Designing a nanobody against an HTH crp-type domain-containing protein

The target is an HTH crp-type domain-containing protein from Streptomycetaceae.

Target sequence: MMLYSSTALWSILPDLDLPPATMRVLARLQSVQQPGGLIVESQVDMAGALGLSQVTVSRSMRTLRERNLVIGPRGAKRLHPLIAGYASSEDYERAAIEAVRRDDIPDITVPLYVQPPPRVGHAPPLSAVS

Starting nanobody, numbered sequentially along the chain: EVQLLESGGGLVQAGDSLRLSCAASGRTFSLIAMGWFRQAPGKEREFVAAIDGFGRDTYYADSVKGRFTISRDNAKNTVYLQMNSLKPEDTAIYYCAALVPLPGRSPLRPEDYDYWGQGTQVTVSS

In silico complex, binder last:
Amino acid sequence: MMLYSSTALWSILPDLDLPPATMRVLARLQSVQQPGGLIVESQVDMAGALGLSQVTVSRSMRTLRERNLVIGPRGAKRLHPLIAGYASSEDYERAAIEAVRRDDIPDITVPLYVQPPPRVGHAPPLSAVS
Amino acid sequence: EVQLLESGGGLVQAGDSLRLSCAASGRTFSLIAMGWFRQAPGKEREFVAAIDGFGRDTYYADSVKGRFTISRDNAKNTVYLQMNSLKPEDTAIYYCAALVPLPGRSPLRPEDYDYWGQGTQVTVSS
Repeated sequence: MMLYSSTALWSILPDLDLPPATMRVLARLQSVQQPGGLIVESQVDMAGALGLSQVTVSRSMRTLRERNLVIGPRGAKRLHPLIAGYASSEDYERAAIEAVRRDDIPDITVPLYVQPPPRVGHAPPLSAVS
Repeated sequence: EVQLLESGGGLVQAGDSLRLSCAASGRTFSLIAMGWFRQAPGKEREFVAAIDGFGRDTYYADSVKGRFTISRDNAKNTVYLQMNSLKPEDTAIYYCAALVPLPGRSPLRPEDYDYWGQGTQVTVSS
């Protein structure tokens, strides 16, 4: 089933500093999610699908939870609403606005974010007084 | 729910600098675009600056390019507007705003922003 999602995950992925196995687990979660990011696949089945040890999958899931890429209680894990897939673009839009409005949806942690320098070709003039 | 509180406004002389801050409450800050708008008496609210794409891209009105710099500190849930070489025409109430990045929205358009601060007055005397 096709799901709609924004490019938000792709825009932050370079700065997430995820280990390679964790990136593979995140990609798996994106591919097997139910609408709204709901994760029903067990870690055992995920490990089998990825050719990873269960320990590696467990560590990967812990990292994803520490970054709030995966949220929710153990029995109802889901991808963060802003990076999750939905049955329609309207469902995504509704869920995105609701997620931002709620006080209990934690922010995604992006440890390597650096603000870009001023754009090339429109550099601020060098000060004549220093 | 996202609430925005501006600070740092005041009365200064032409050529001075000010730094505005916008503290955001709520939990989902890092994926939201943030903008500064201003409104002088009797004029429409106009775009000043915005920071988008997890803070990677910045946008400026032509009238402030080279003088103003927008930045954000996601650890503090705060957006800044550094205003240098201030002019009397920069006198306005400055508003911080937040935009959920949905298809068809632009950080340049005030009608696309979901949340607004109360504003902070900046007055630049000659």

All structures and outcomes described here are predictions from a model, and none has been checked by experiment.

1. The starting nanobody receives four replacements: I to L at position 32, G to Y at position 55, V to I at position 100 and L to E at position 108. The result is predicted to bind more tightly and becomes the baseline. In CDR1, L32 keeps the contact with target V100. In CDR3, the larger I100 still meets target V100 but trades A96 for I97, all nonpolar helix residues suited to an aliphatic side chain. In CDR2, where glycine only grazed target Y113 and P116, Y55 hydrogen-bonds to T7 and rests against S11. Position 108 has no lasting contact with either side chain. The pose also moves, so no single replacement can be credited.

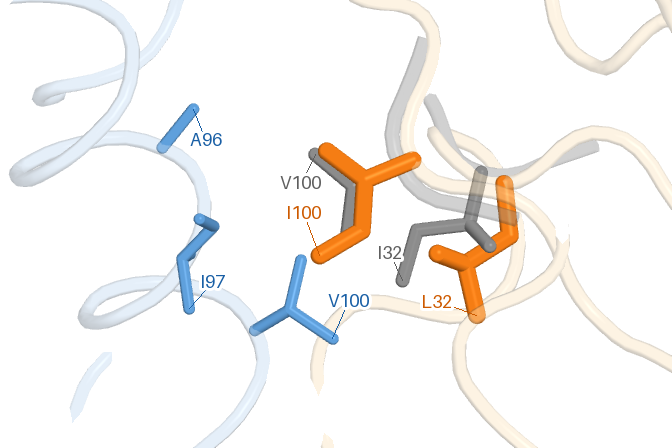
V to I at position 100 and I to L at position 32 with target A96, I97 and V100; old side chains are gray, new ones orange and target residues blue. Dashes in these pictures mark polar contacts in a single prediction; the discussion ignores those that don't recur across predictions.

2. Changing T to R at position 28, F to T at position 29, L to W at position 32 and L to Y at position 102 is expected to reduce affinity greatly, and the baseline stays. The variant has no reliable placement on the target. In the baseline, binder T28 lies against target V100 and I105, F29 brushes D107, L32 meets V100, and L102 in CDR3 sits against Y92, E93 and I97. Three of these positions receive bulkier side chains, which may crowd a largely nonpolar surface.

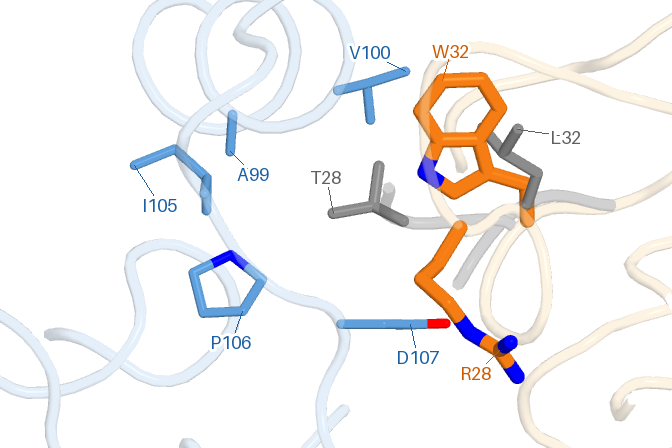
T to R at position 28 and L to W at position 32, overlaid on the earlier pose, with target A99, V100, I105, P106 and D107.

3. With D to F at position 57, S to L at position 106 and P to V at position 107, the nanobody is predicted to bind more tightly, and all three are carried forward. None of the old residues had a stable contact. Now F57 in CDR2 lies against target P117 and R119, and L106 in CDR3 against P124 and P125, while V107 stays unengaged. Proline rings are good partners for nonpolar side chains, so the gain plausibly comes from reaching the target's proline-rich tail. Elsewhere, binder L31 picks up target I108, framework R72 picks up Y113, and F54 moves from I12 to A8.

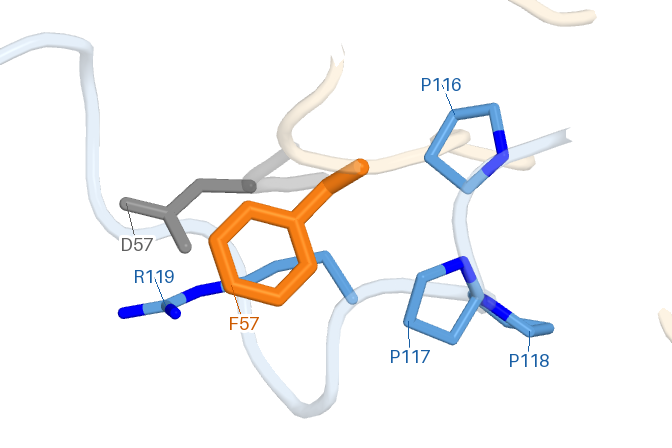
D to F at position 57 with target P116, P117, P118 and R119.

4. This step replaces R with E at position 27, T with S at position 28, F with L at position 54 and G with H at position 104. The variant is predicted to bind far more weakly, has no dependable pose and is set aside. Baseline R27 in CDR1 lies along target D103 and hydrogen-bonds to the backbone of D103 and D107, so glutamate brings a negative charge to an acidic loop. The smaller residues at 28 and 54 may also weaken contacts with target I105 and A8. Binder G104 only skimmed target S127.

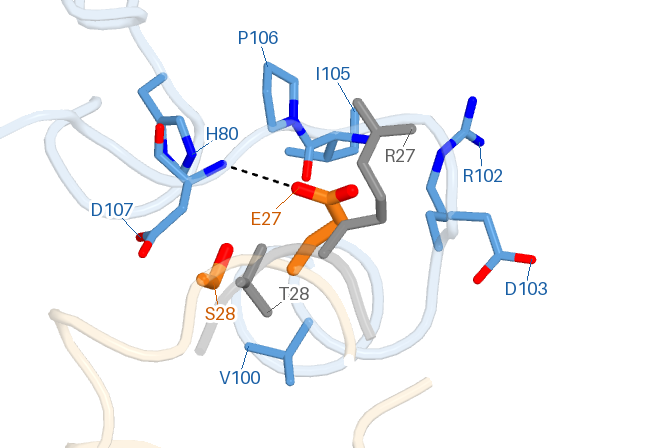
R to E at position 27 and T to S at position 28 with target H80, V100, R102, D103, I105, P106 and D107.

5. The replacements L to M at position 32, Y to H at position 55, L to W at position 102 and G to S at position 104 are expected to reduce affinity sharply, leaving the baseline unchanged. No trustworthy complex emerges. Binder Y55 and G104 had only glancing contacts, with target S11 and S127, whereas L32 pressed on V100 and L102 on Y92, E93 and I97. Tryptophan may be too large for the leucine's place on the helix, although its effect is not isolated.

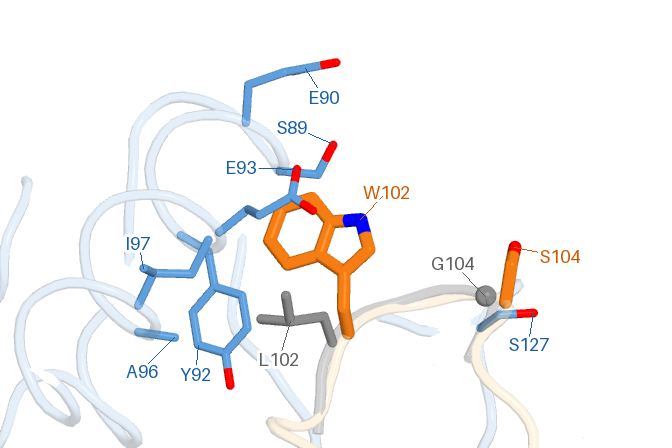
L to W at position 102 and G to S at position 104, overlaid on the earlier pose, with target S89, E90, Y92, E93, A96, I97 and S127.

6. A variant with S to P at position 30, P to T at position 101 and L to N at position 102 is predicted to bind much more weakly and is dropped. Its position on the target is uncertain. Binder S30 hydrogen-bonded to target D107 through both backbone and side chain, and proline has neither the amide hydrogen nor the hydroxyl for this. Binder P101 made a backbone hydrogen bond to target Y92, and threonine may loosen the loop there. Asparagine at 102 is near leucine in size but polar, probably a poor match for target I97.

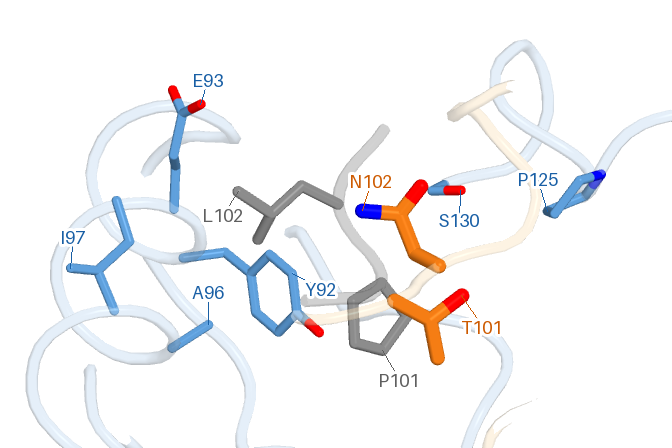
L to N at position 102 and P to T at position 101, overlaid on the earlier pose, with target Y92, E93, A96, I97, P125 and S130.

7. Exchanging L for D at position 31 and Y for V at position 59 is expected to reduce affinity substantially, so the baseline holds. The model cannot settle on a pose. Binder L31 in CDR1 sat against target L82 and I108, greasy neighbors that offer nothing to a charged aspartate. Binder Y59 in CDR2 lay against target R119, which the short valine may not reach.

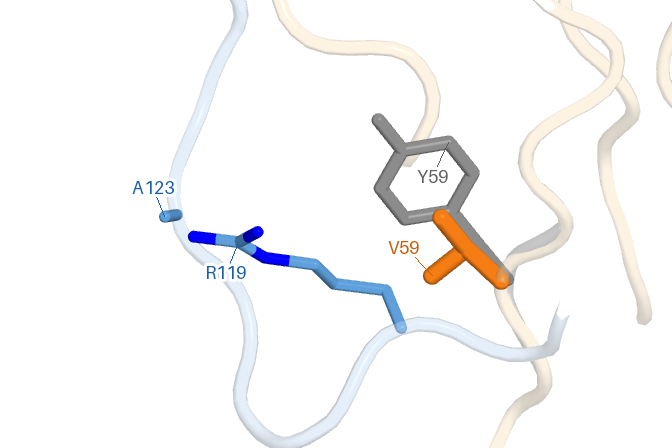
Y to V at position 59, overlaid on the earlier pose, with target R119 and A123.

8. After Y to R at position 55 and L to S at position 106, the nanobody is predicted to bind more tightly and takes over as the baseline. Where tyrosine hardly reached target S11, R55 forms a salt bridge with D15 and lies against Y113. A long, positive side chain suits this pairing of an acid and an aromatic ring. The return to serine at 106 gives up target P124 and P125 for a faint touch on A123, so the leucine is evidently dispensable here. Binder Y59 also gains target H122. Arginine is the likelier source of the gain, though the two replacements are not tried separately.

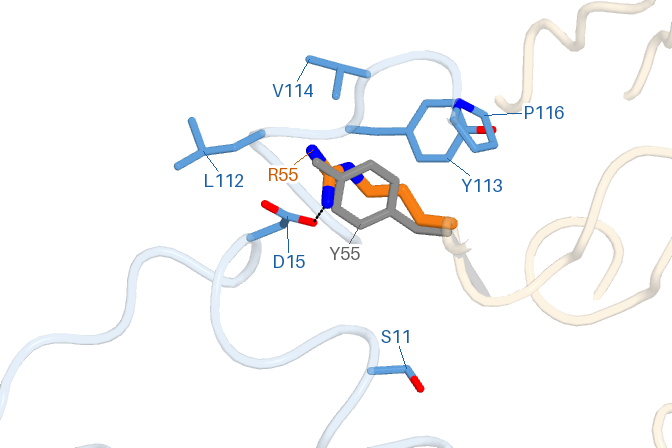
Y to R at position 55 with target S11, D15, L112, Y113, V114 and P116.

9. Replacing F with I at position 57 and E with L at position 108 is expected to reduce affinity greatly, and neither is kept. Binder F57 had rested on target P117 and R119. Binder E108 in CDR3, unengaged when introduced, had by now come to lie against target H122 and A123, hydrogen-bonding to the histidine and to the alanine's backbone. Leucine's side chain cannot form such bonds, and neither new residue holds a contact. The pose shifts, and although binder R56 gains target Y113, T58 loses its contact with P116 and its hydrogen bonds to P117. The grip on the tail appears to loosen as a whole.

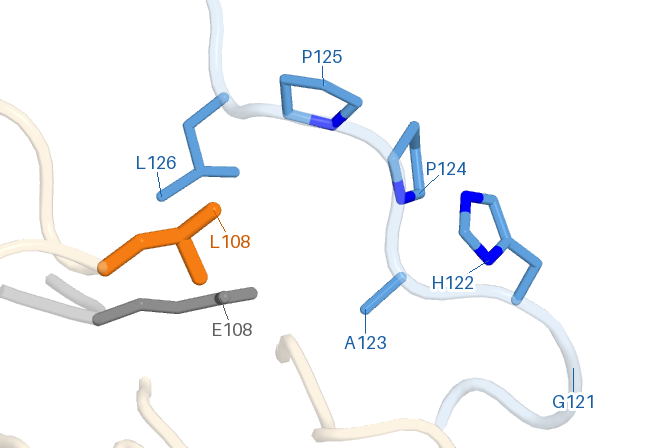
E to L at position 108 with target G121, H122, A123, P124, P125 and L126.

10. Here the replacements are I to Q at position 51, Y to H at position 59 and P to L at position 103. This design is predicted to bind far more weakly, and the baseline remains. Binder I51 had contacted target P116, Y59 had spanned R119, H122, A123 and P124, and P103 had met E93 and A128. In the altered pose, none of their successors keeps a stable contact. Binder F54 regains target I12, but F57 loses R119, and T58 loses P116 and its backbone pairing with P117. A polar residue at 51 and a smaller ring at 59 may support the tail less well.

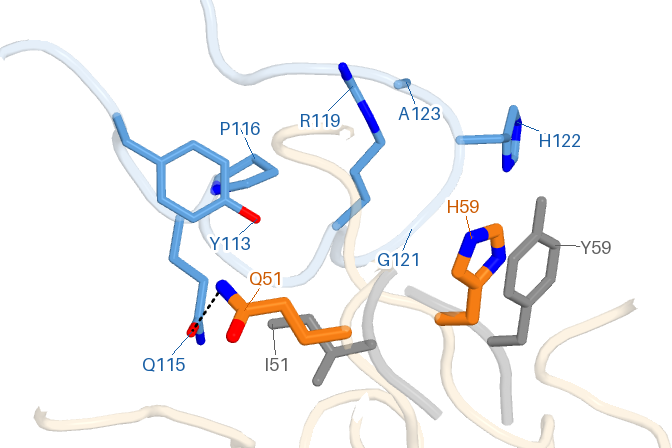
Y to H at position 59 and I to Q at position 51 with target Y113, Q115, P116, R119, G121, H122 and A123.

11. Combining S to Y at position 30, I to V at position 100, L to N at position 102 and P to D at position 103 is expected to reduce affinity severely. The variant has no reliable pose and is discarded. Binder I100, L102 and P103 together covered target Y92, E93, A96, I97 and V100. The replacements shrink this nonpolar cover and put a negative charge near target E93. Binder S30 had a backbone hydrogen bond to target D107, which a bulky tyrosine might disturb.

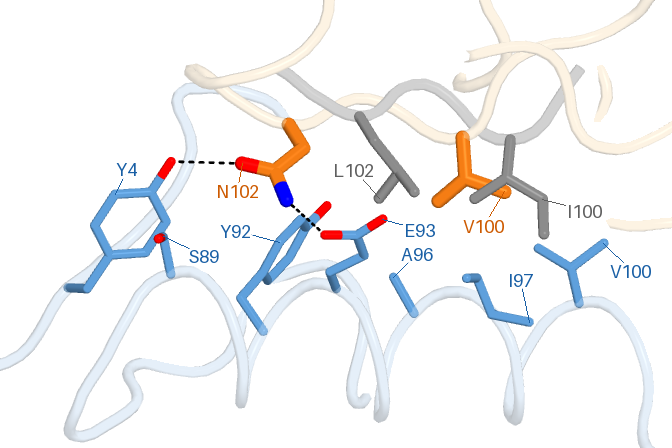
L to N at position 102 and I to V at position 100 with target Y4, S89, Y92, E93, A96, I97 and V100.

12. With R to Y at position 27 and Y to G at position 59, the nanobody is predicted to bind much more weakly, so the baseline is retained. Its placement is unresolved. Binder R27 lay against target D103 and I105, and tyrosine removes the positive charge beside that acidic loop. Glycine removes the entire side chain that covered target R119 and H122 through P124. Either loss could be responsible.

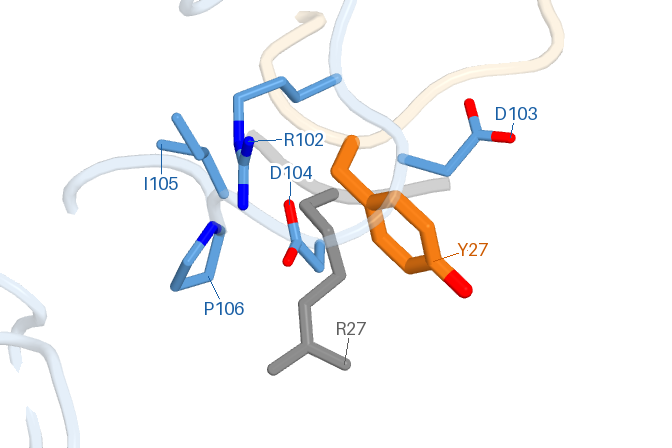
R to Y at position 27 with target R102, D103, D104, I105 and P106.

13. The set R to L at position 27, L to Y at position 102, P to Y at position 103 and Y to W at position 115 is expected to reduce affinity markedly and is not adopted. No dependable pose is found. Binder R27 again loses its charge near target D103. The other replacements enlarge CDR3 residues that already met the target: L102 at Y92, E93 and I97, P103 at E93 and A128, and Y115 at V100. The helix face may lack room for so much aromatic bulk.

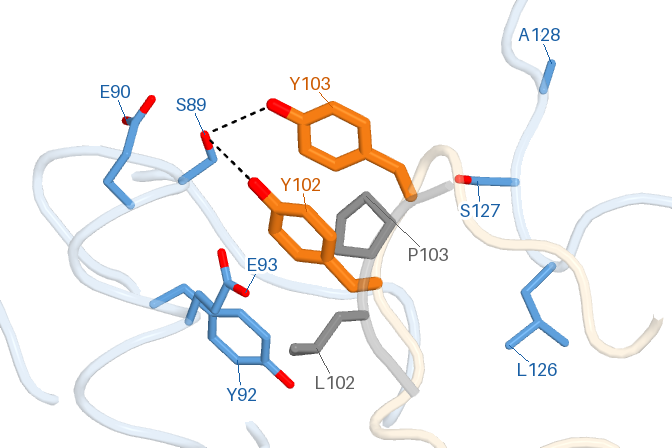
L to Y at position 102 and P to Y at position 103 with target S89, E90, Y92, E93, L126, S127 and A128.

14. Changing R to G at position 55 and P to V at position 101 gives a design predicted to bind far more weakly, and the baseline stands. Glycine forfeits the salt bridge to target D15 and the side-chain contact with Y113, leaving a backbone hydrogen bond to Y113. Binder V101 settles against target L126, where proline only brushed Y92 and L126. The pose moves: binder R27, L31 and F54 gain target D107, V100 and I12, respectively, while I51 and T58 lose P116 and F54 loses A8. The result fits an anchoring role for R55, but losing the rigid proline may contribute too.

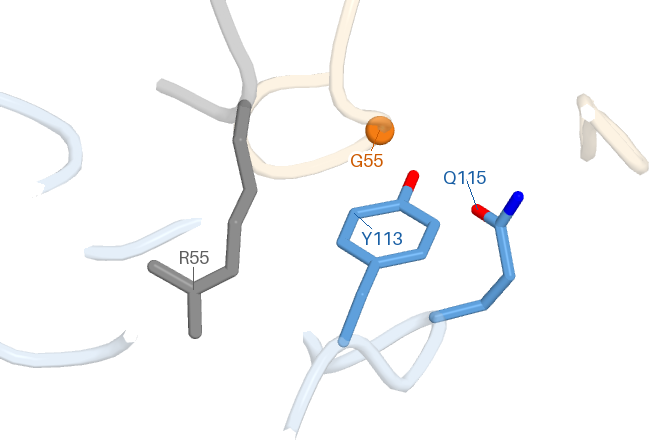
R to G at position 55, with the old binder overlaid on the new pose, beside target Y113 and Q115.

15. A single replacement, R to D at position 105, is expected to reduce affinity, and arginine stays. Both residues make the same backbone hydrogen bond from CDR3 to target L126, and binder R27 even gains one to target D107. The contacts do not explain the loss.

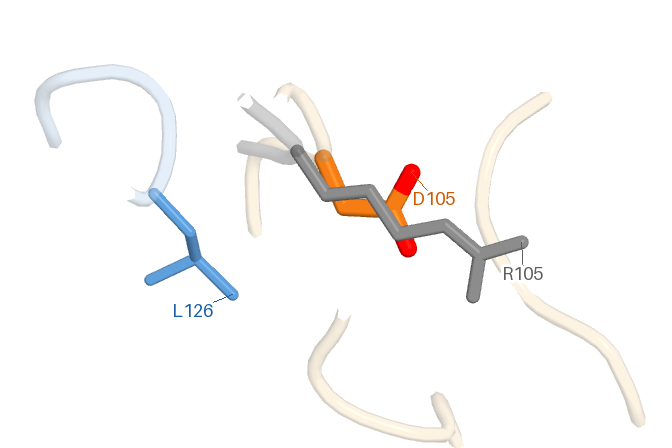
R to D at position 105 with target L126.

16. With only F to H at position 29, the nanobody is predicted to bind more tightly, and this becomes the baseline. Phenylalanine contributed just a backbone hydrogen bond to target D107. Histidine nestles among target L82, V100, I105 and D107 and hydrogen-bonds to the backbone of A99. Its smaller ring, able both to pack and to hydrogen-bond, seems to suit a nonpolar site with an available backbone group. Elsewhere, framework E1 gains a salt bridge to target R101, and binder P101 and P103 engage target Y92.

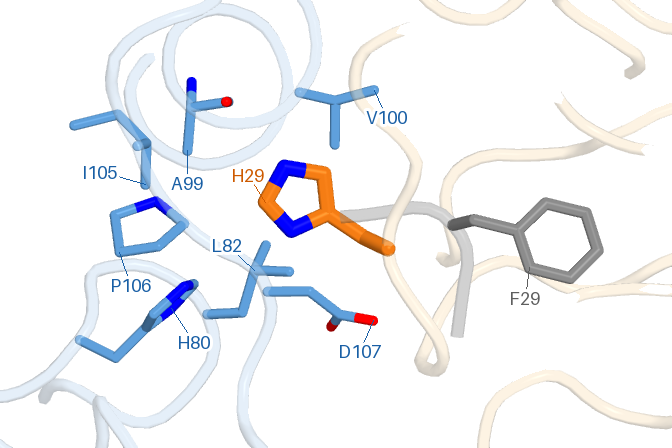
F to H at position 29 with target H80, L82, A99, V100, I105, P106 and D107.

The design from step 16 is the best overall. It has a confidently modelled interface and is predicted to bind far more tightly than the starting nanobody, from which it differs by H29, L32, R55, F57, I100, V107 and E108.

Final sequence: EVQLLESGGGLVQAGDSLRLSCAASGRTHSLLAMGWFRQAPGKEREFVAAIDGFRRFTYYADSVKGRFTISRDNAKNTVYLQMNSLKPEDTAIYYCAALIPLPGRSVERPEDYDYWGQGTQVTVSS

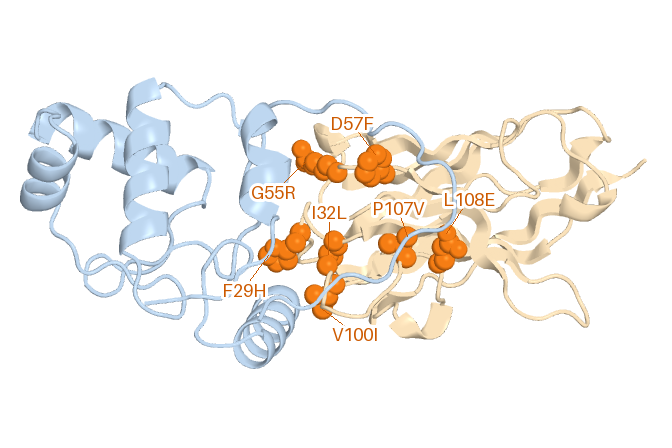
The final complex, with the target pale blue, the binder pale orange and side chains that differ from the start shown as orange spheres.

On the target's helix face from Y92 to V100, the predictions favor medium-sized aliphatic side chains: binder L32, I100 and L102, flanked by P101 and P103. At the neighboring loop, they favor histidine at 29 to pack and reach the backbone of target A99, arginine at 27 beside target D103, serine at 30 to hydrogen-bond with target D107, and leucine at 31 against target L82. Target D15 and Y113 are best served by arginine at 55, with binder F54 against target A8 nearby. The proline-rich tail favors nonpolar and aromatic cover from binder I51, F57 and Y59, along with hydrogen bonds from T58, E108 and the backbone at 104 and 105.

The predictions argue against aromatic or polar residues at 102, losing the positive charge at 27 or 55, shrinking Y59, and placing acids at 31, 103 or 105. Only the preferences for histidine over phenylalanine at 29 and arginine over aspartate at 105 rest on single replacements; the others are inferred from contacts and combined changes.